Biochemist: The target is the bacterial molybdopterin synthase sulfur carrier subunit: MTVCVLIFAHLKSVLGADALTLSQPEGATVRDLLHQLQEVYPALTPWLESTRVAVNREYATLDTLLHHGDEVALIPPVSGG

The starting minibinder is: SWREMMREVRDRVAAEGGAEGMRETFEDLLEYYERLEADENASEEEKERIEGYFRVALAIYEEEAAQ

Computed backbone of the complex, before any changes:
Amino acid sequence: MTVCVLIFAHLKSVLGADALTLSQPEGATVRDLLHQLQEVYPALTPWLESTRVAVNREYATLDTLLHHGDEVALIPPVSGG
Amino acid sequence: SWREMMREVRDRVAAEGGAEGMRETFEDLLEYYERLEADENASEEEKERIEGYFRVALAIYEEEAAQ
């Protein structure tokens, strides 16, 4: 399955893009997606632990299941610390 | 209007400080929304997408600010 990842704020500078399309196994979660991002883009690692996630315009958790065609937004943390 | 509300939230978040990533996120959302308003080929669905993500970001900001 594939998902579209929307990128905001400083994450855009790290990735050089404002959107990505990623392939995931069936049954993947938001947690699995973030692990894939760390693997493909190691420079994201400092940001991902505190990044919040929305799926299809709704706030999501790490355990939220992803489906083909889902849109996942990476929202940087409120605090910079 | 959504544009005016988005600008107000951007300005409020900047004035409150301590949330640089959220401030930048609200700026990104406002820029996307303004681009869509200027693009006669943009659909209402695309504008509604940005409005949806704005609501989520605002909810996150308000939740964190309430601690």
């Amino acid at each position: 399955m594939t998902v579209c990842v929307l990128i905001f704020a400083h994450l855009k500078s790290v990735l050089g893009a404002d959107a990505l399309t990623l392939s995931q196994p069936e049954g993947a979660t938001v947690r699995d997606l973030l692990h894939q991002l760390q693997e493909v883009y190691p420079a994201l690692t400092p940001w991902l632990e505190s990044t919040r996630v929305a799926v299809n315009r709704e706030y999501a958790t790490l355990d939220t299941l992803l489906h083909h065609g889902d849109e996942v937004a990476l929202i940087p943390p409120v605090s910079g610390g | 209007s959504w544009r005016e509300m988005m600008r107000e939230v951007r300005d409020r978040v900047a004035a409150e400080g301590g949330a640089e990533g959220m401030r930048e996120t609200f700026e990104d959302l406002l820029e996307y929304y303004e681009r869509l308003e200027a693009d006669e080929n943009a659909s209402e669905e695309e504008k509604e997408r940005i409005e949806g993500y704005f609501r989520v970001a605002l909810a996150i900001y308000e939740e964190e600010a309430a601690q």

Structural biologist: All the structures and binding outcomes we discuss are computed predictions, not measurements.

Biochemist: What does D28A/Y53R do to the starting binder?

Structural biologist: D28 hydrogen-bonds to the backbone of target A9 and forms a salt bridge with K12. Binder Y53 rests against target L6, A54, R57, E71 and A73, hydrogen-bonding to E71. The variant ranks far lower, with no reliable binding mode. Losing either set of contacts could be responsible.

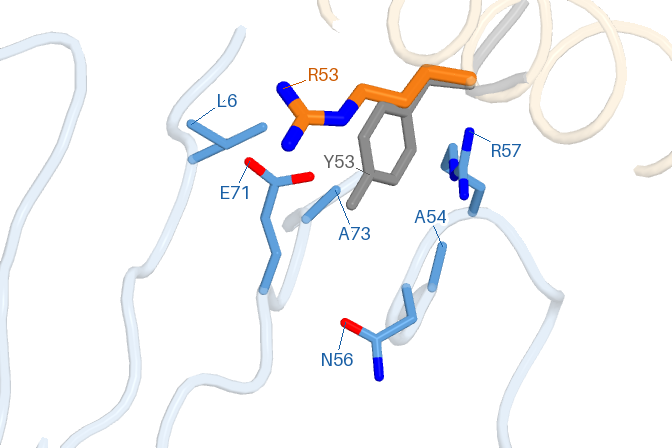
Y53R overlaid on the earlier pose near target L6, R57 and E71, with the old side chain gray, the new one orange and target residues blue. The close-ups each come from a single predicted structure, whose polar contacts are dashed; some don't hold up in repeat predictions, and the text doesn't count them.

Biochemist: And R49Y/Y53R/V56I/E63D?

Structural biologist: All lie on helix 3. Alongside Y53's contacts, R49 touches target R57 and pairs with E71, V56 meets target R57, E58 and Y59, and E63 grazes target R52. This also ranks far lower and cannot be placed confidently. Arginine may fit the tyrosine's site poorly, but the other mutations could contribute.

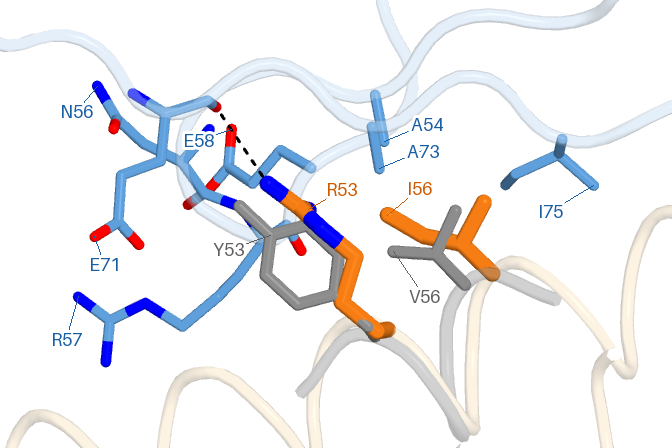
Y53R/V56I near target A54, R57, E58 and E71.

Biochemist: What about N41E/E51R?

Structural biologist: Neither N41, in a loop, nor E51, on helix 3, keeps contact with the target. The ranking is about level. Their replacements make no lasting contact either, which may explain the indifference to charge. The starting design remains the incumbent, our best so far.

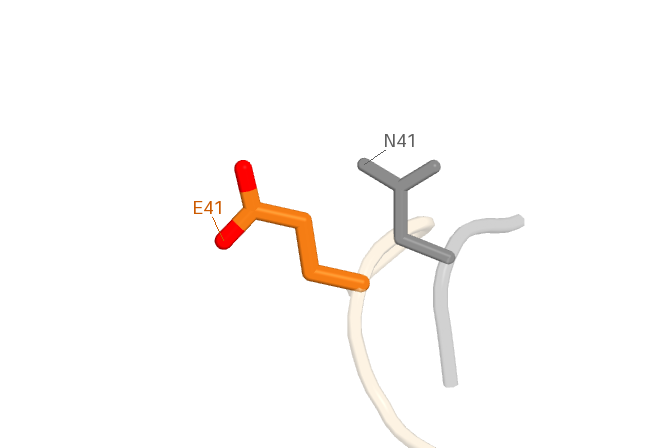
N41E, with no target residue near enough to draw.

Biochemist: How does G18A/Y32S fare?

Structural biologist: Loop residue G18 brushes target V78, S79 and G80. Y32, on helix 2, leans on target F8 and hydrogen-bonds to target D18. The variant ranks about the same and is not kept. Neither replacement holds a contact, and small gains and losses appear elsewhere, so the tyrosine's interactions seem dispensable.

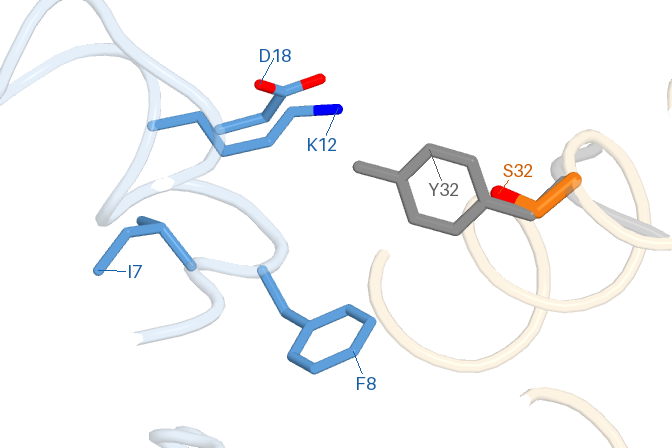
Y32S near target F8, K12 and D18.

Biochemist: What happens with M6I/E63D?

Structural biologist: M6, on helix 1, has no persistent target contact, and E63 only just reaches target R52. This ranks higher and becomes the incumbent. I6 remains off the interface and D63 skims target Y59, while some packing on target A54 and Y59 disappears elsewhere. The contacts do not explain the gain.

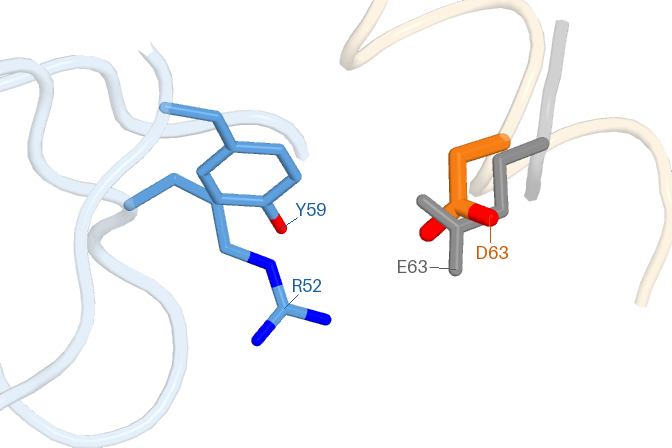
E63D near target R52 and Y59.

Biochemist: Building on that, what about M22L/E24K/R49E/D63E?

Structural biologist: On helix 2, M22 lies against target I75 and P77, and E24 against target A9. R49 meets target L6 and R57 and pairs with E71, while D63 skims target Y59. The combination ranks higher and is carried forward. L22 sits on target P77, their backbones hydrogen-bonded, and E63 hydrogen-bonds to target Y59. Those gains may outweigh placing E49 near the like charge of target E71, though this variant cannot apportion credit.

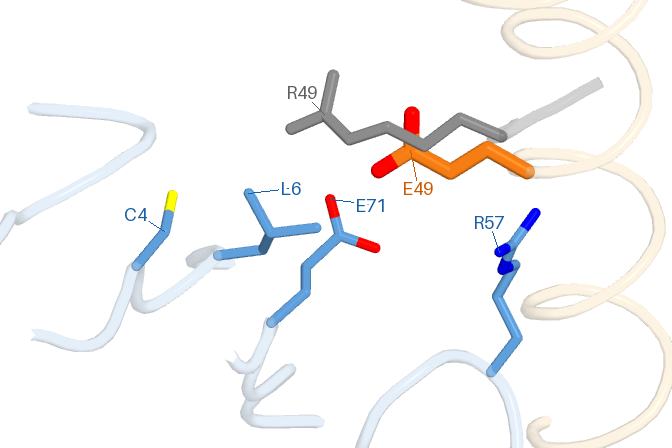
R49E near target L6, R57 and E71.

Biochemist: Where does E45K/G52E/V56S/E64L land?

Structural biologist: Along helix 3, E45 has no stable contact, G52 grazes target R57, and V56 meets target A54, E58 and Y59. E64 forms a salt bridge with target R52 and touches P77. It ranks far lower, without a dependable pose. Serine may sacrifice nonpolar packing, or glutamate may crowd the space glycine leaves, but neither effect is isolated.

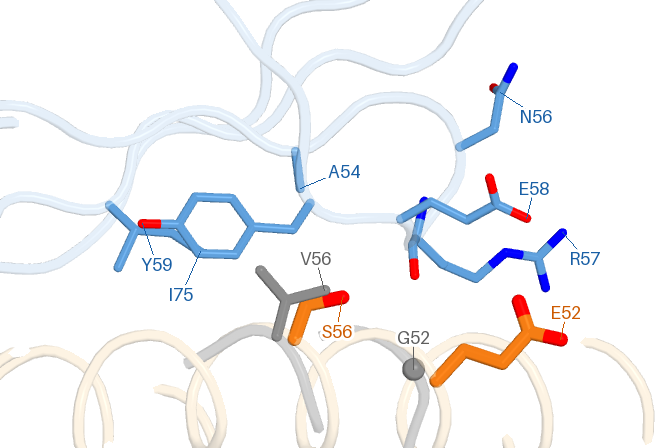
V56S/G52E overlaid on the earlier pose near target A54, R57, E58 and Y59.

Biochemist: And K24P/L29H/Y53F/V56H?

Structural biologist: K24 touches target A9, and L29, also on helix 2, touches target F8. Y53 and V56 cover the target patch around A54. The variant ranks far below the incumbent, and its placement is uncertain. Proline could disturb the helix, histidines add polarity at packing sites, and phenylalanine lacks the hydroxyl that bonds to target E71. Any of these might matter.

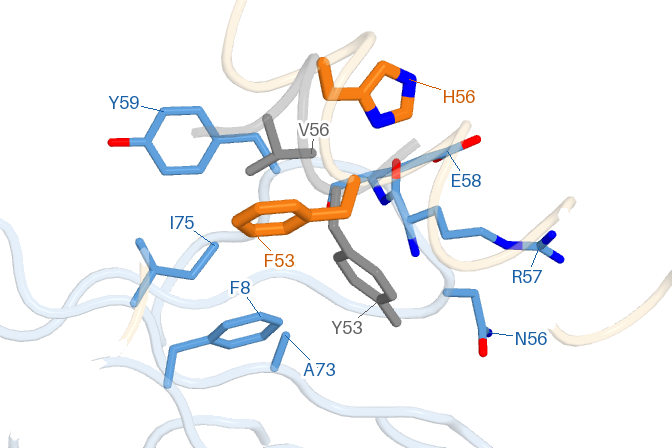
Y53F/V56H overlaid on the earlier pose near target F8, R57, Y59 and A73.

Biochemist: What does A19G do alone?

Structural biologist: A19, in the loop before helix 2, lightly touches target P77. Glycine ranks lower. It keeps that faint contact, so the interface offers no explanation. Perhaps the more flexible loop is harder to hold in position.

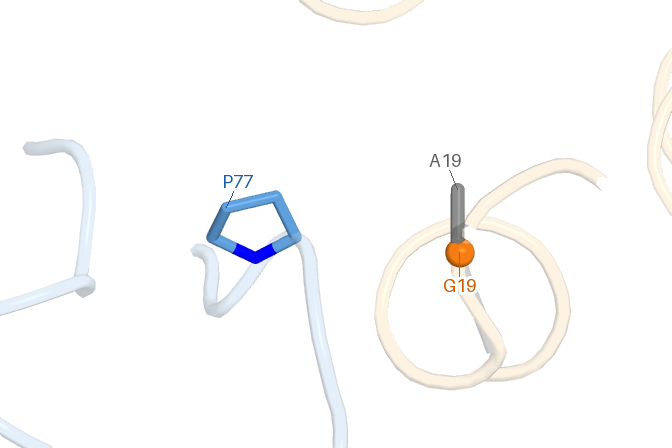
A19G beside target P77.

Biochemist: How about G21Q/E49R?

Structural biologist: G21, on helix 2, shares a backbone hydrogen bond with target P77, and E49 rests on target R57 near E71. The pair ranks lower. R49 regains its salt bridge with target E71, and Q21 reaches target A9, H10 and P76, bonding to H10's backbone. However, position 21 loses its bond to P77, and binder E63 its bond to target Y59. The added contacts apparently fail to compensate.

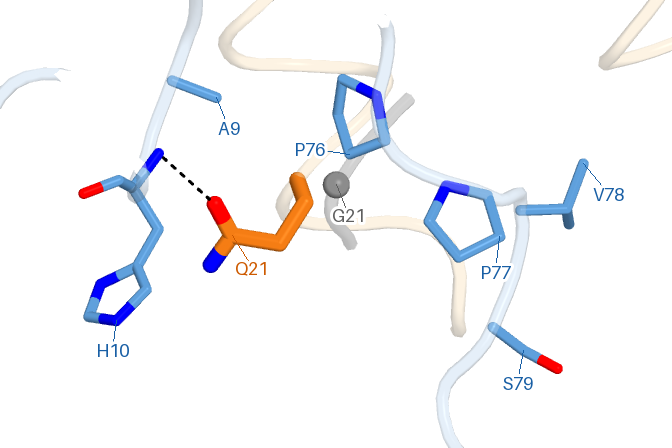
G21Q near target A9, H10, P76 and P77.

Biochemist: What comes of L22M?

Structural biologist: L22 holds target P77 through both packing and a backbone hydrogen bond. Returning to methionine ranks far lower. M22 touches target P77 and V78, but the backbone bond disappears, as does binder E63's bond to target Y59. This isolates position 22 as important, perhaps because branched leucine seats the backbone better than flexible methionine does.

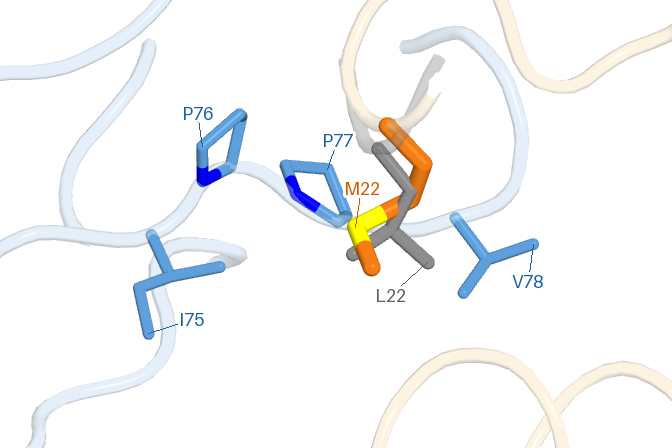
L22M near target I75, P76, P77 and V78.

Biochemist: And L22A/K24E/D28E/Y53V?

Structural biologist: L22 engages target P77, K24 target A9, and D28 target F8, A9 and K12. Y53 fills its site by target L6 and E71. This ranks far lower, yielding no convincing complex. Shrinking binder residues 22 and 53 plausibly removes support from both contacting helices, although the other mutations may share responsibility.

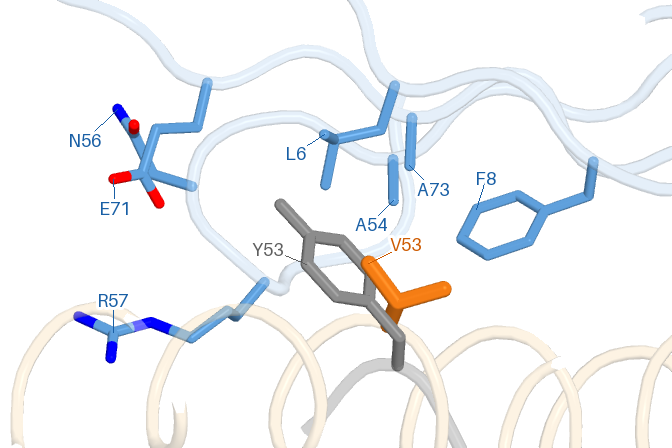
Y53V near target L6, A54, E71 and A73.

Biochemist: What about E49R/E64L?

Structural biologist: E49 still lies on target R57, close to negatively charged E71, while E64 pairs with target R52 and touches P77. The variant ranks higher and takes over as incumbent. R49 forms a salt bridge with target E71, and L64 keeps the proline contact while giving up its own salt bridge. Turning repulsion into attraction probably helps, and leucine may suit proline's nonpolar ring. Each mutation also appears in a lower-ranking combination, so neither earns the credit alone.

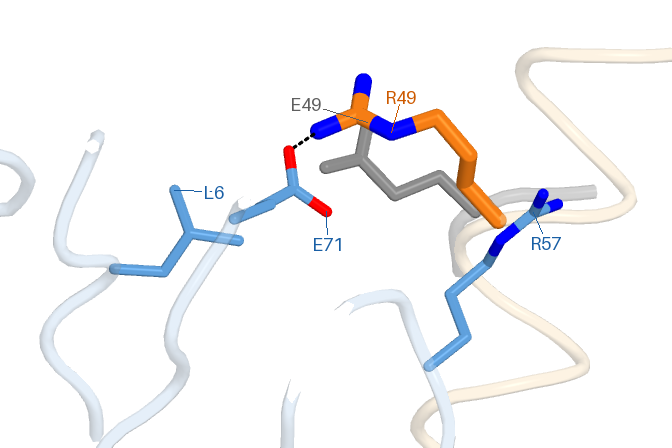
E49R near target L6, R57 and E71.

Biochemist: How does Y32A compare?

Structural biologist: In this incumbent, Y32 makes only glancing contact with target F8, K12 and D18. Alanine ranks higher and is kept. It makes no lasting contact, so new interactions cannot account for the gain. Its strong preference for helices may steady helix 2, a benefit that serine, in the earlier level-ranking pair, would not offer.

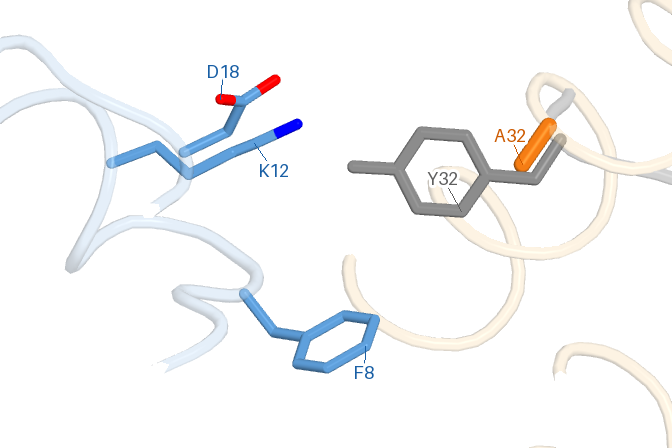
Y32A near target F8, K12 and D18.

Biochemist: What follows from K24F/Y53D?

Structural biologist: K24 rests on target A9, while Y53 still spans target L6, A54, R57, E71 and A73. The variant ranks far lower, and no trustworthy pose emerges. Aspartate would remove the aromatic surface and bring negative charge toward target E71. That is a plausible cause, though K24F is not cleared.

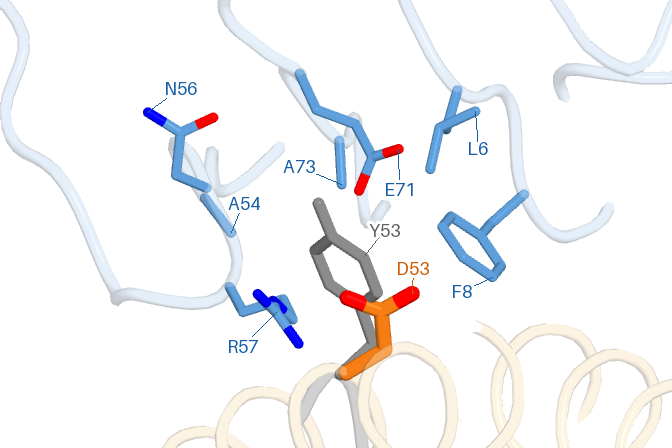
Y53D overlaid on the earlier pose near target L6, A54, R57 and E71.

Biochemist: And G18E/G21P/D28L/E48Q?

Structural biologist: G18 brushes target V78, and E48, on helix 3, brushes target R57. G21 bonds to target P77, and D28 engages target F8, A9 and K12. Together they rank lower. P21 contacts target W47, P77 and V78, but binder residues 21 and 22 both lose their backbone bonds to P77. Proline has no amide hydrogen to donate, and L28, left with glancing contacts, cannot replace aspartate's polar interactions. Either loss could underlie the drop.

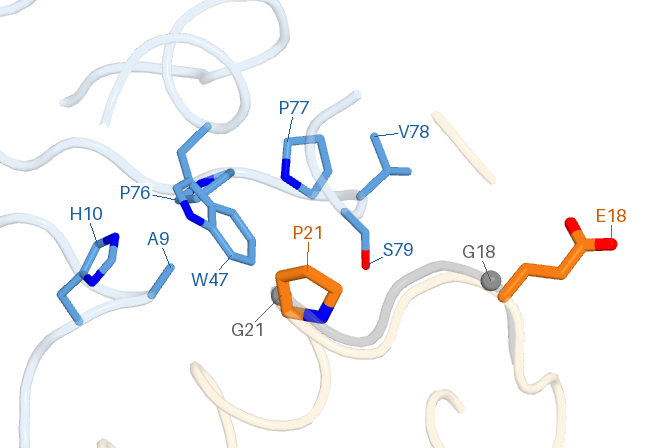
G21P/G18E near target W47, P77 and V78.

Biochemist: What does L22Y/I60W give?

Structural biologist: L22 sits on target P77, and I60, on helix 3, lies against target R52, Y59 and I75. The result ranks lower. Y22 keeps the backbone bond and adds target I75, while W60 adds target V53 and A54. Meanwhile, binder Y53 and V56 lose packing on target A54, and Y53 also on target E71. The larger rings may be displacing useful neighbours.

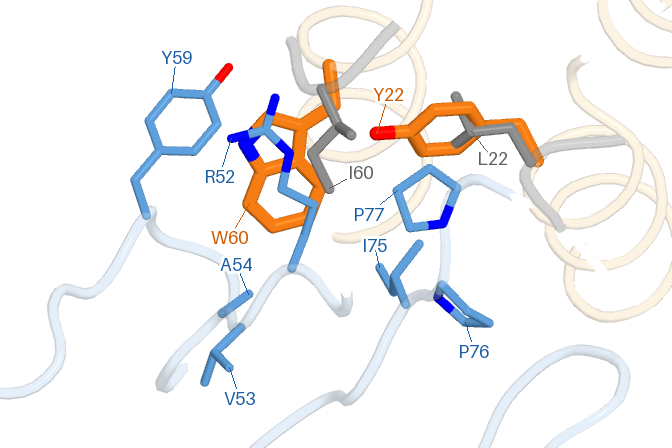
I60W/L22Y near target R52, A54, Y59, I75 and P77.

Biochemist: Which design is best overall?

Structural biologist: The one carrying M6I/M22L/E24K/Y32A/E64L, with R49 and E63 back as they began. It ranks far higher than the start, and its interface is confidently predicted.

Its sequence is: SWREMIREVRDRVAAEGGAEGLRKTFEDLLEAYERLEADENASEEEKERIEGYFRVALAIYEELAAQ

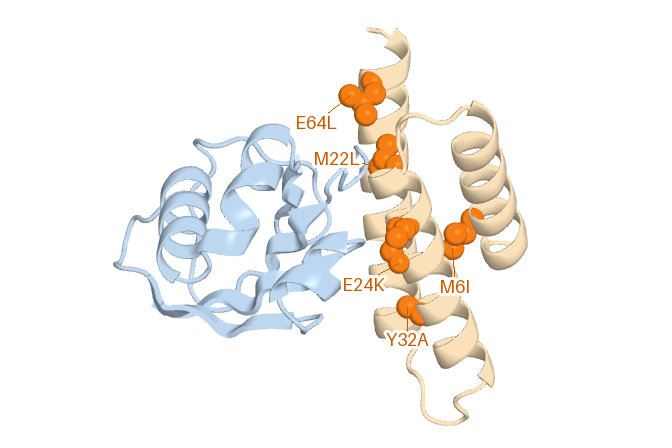
The final complex, with the target pale blue, the binder pale orange and side chains that differ from the start as orange spheres.

Biochemist: So what does this target want from a binder?

Structural biologist: On helix 2, the predictions favor glycine at 21 and leucine at 22, both making backbone hydrogen bonds to target P77. Binder T25 and L29 supply packing on target F8, while aspartate at 28 bonds to the backbone of target A9 and pairs with K12.

On helix 3, they favor tyrosine at 53, whose ring covers the target patch around L6, A54 and A73 and whose hydroxyl suits E71. Every variant replacing it ranks far lower, though none changes it alone. Arginine at 49 complements target E71, and binder E45 and E63 pair with target R57 and R52, respectively. Moderately sized nonpolar residues suit 56 and 60, beside target Y59, and 64, beside target P77. At the margins, alanine is preferred at 19 and 32.

The predictions argue most directly against methionine at 22 and glycine at 19. Combined mutations also caution against replacing binder G21, D28, Y53 or V56, putting proline in helix 2, or enlarging 22 and 60 together. Extra contacts seem a poor trade when they displace the backbone bonds or the packing around binder Y53.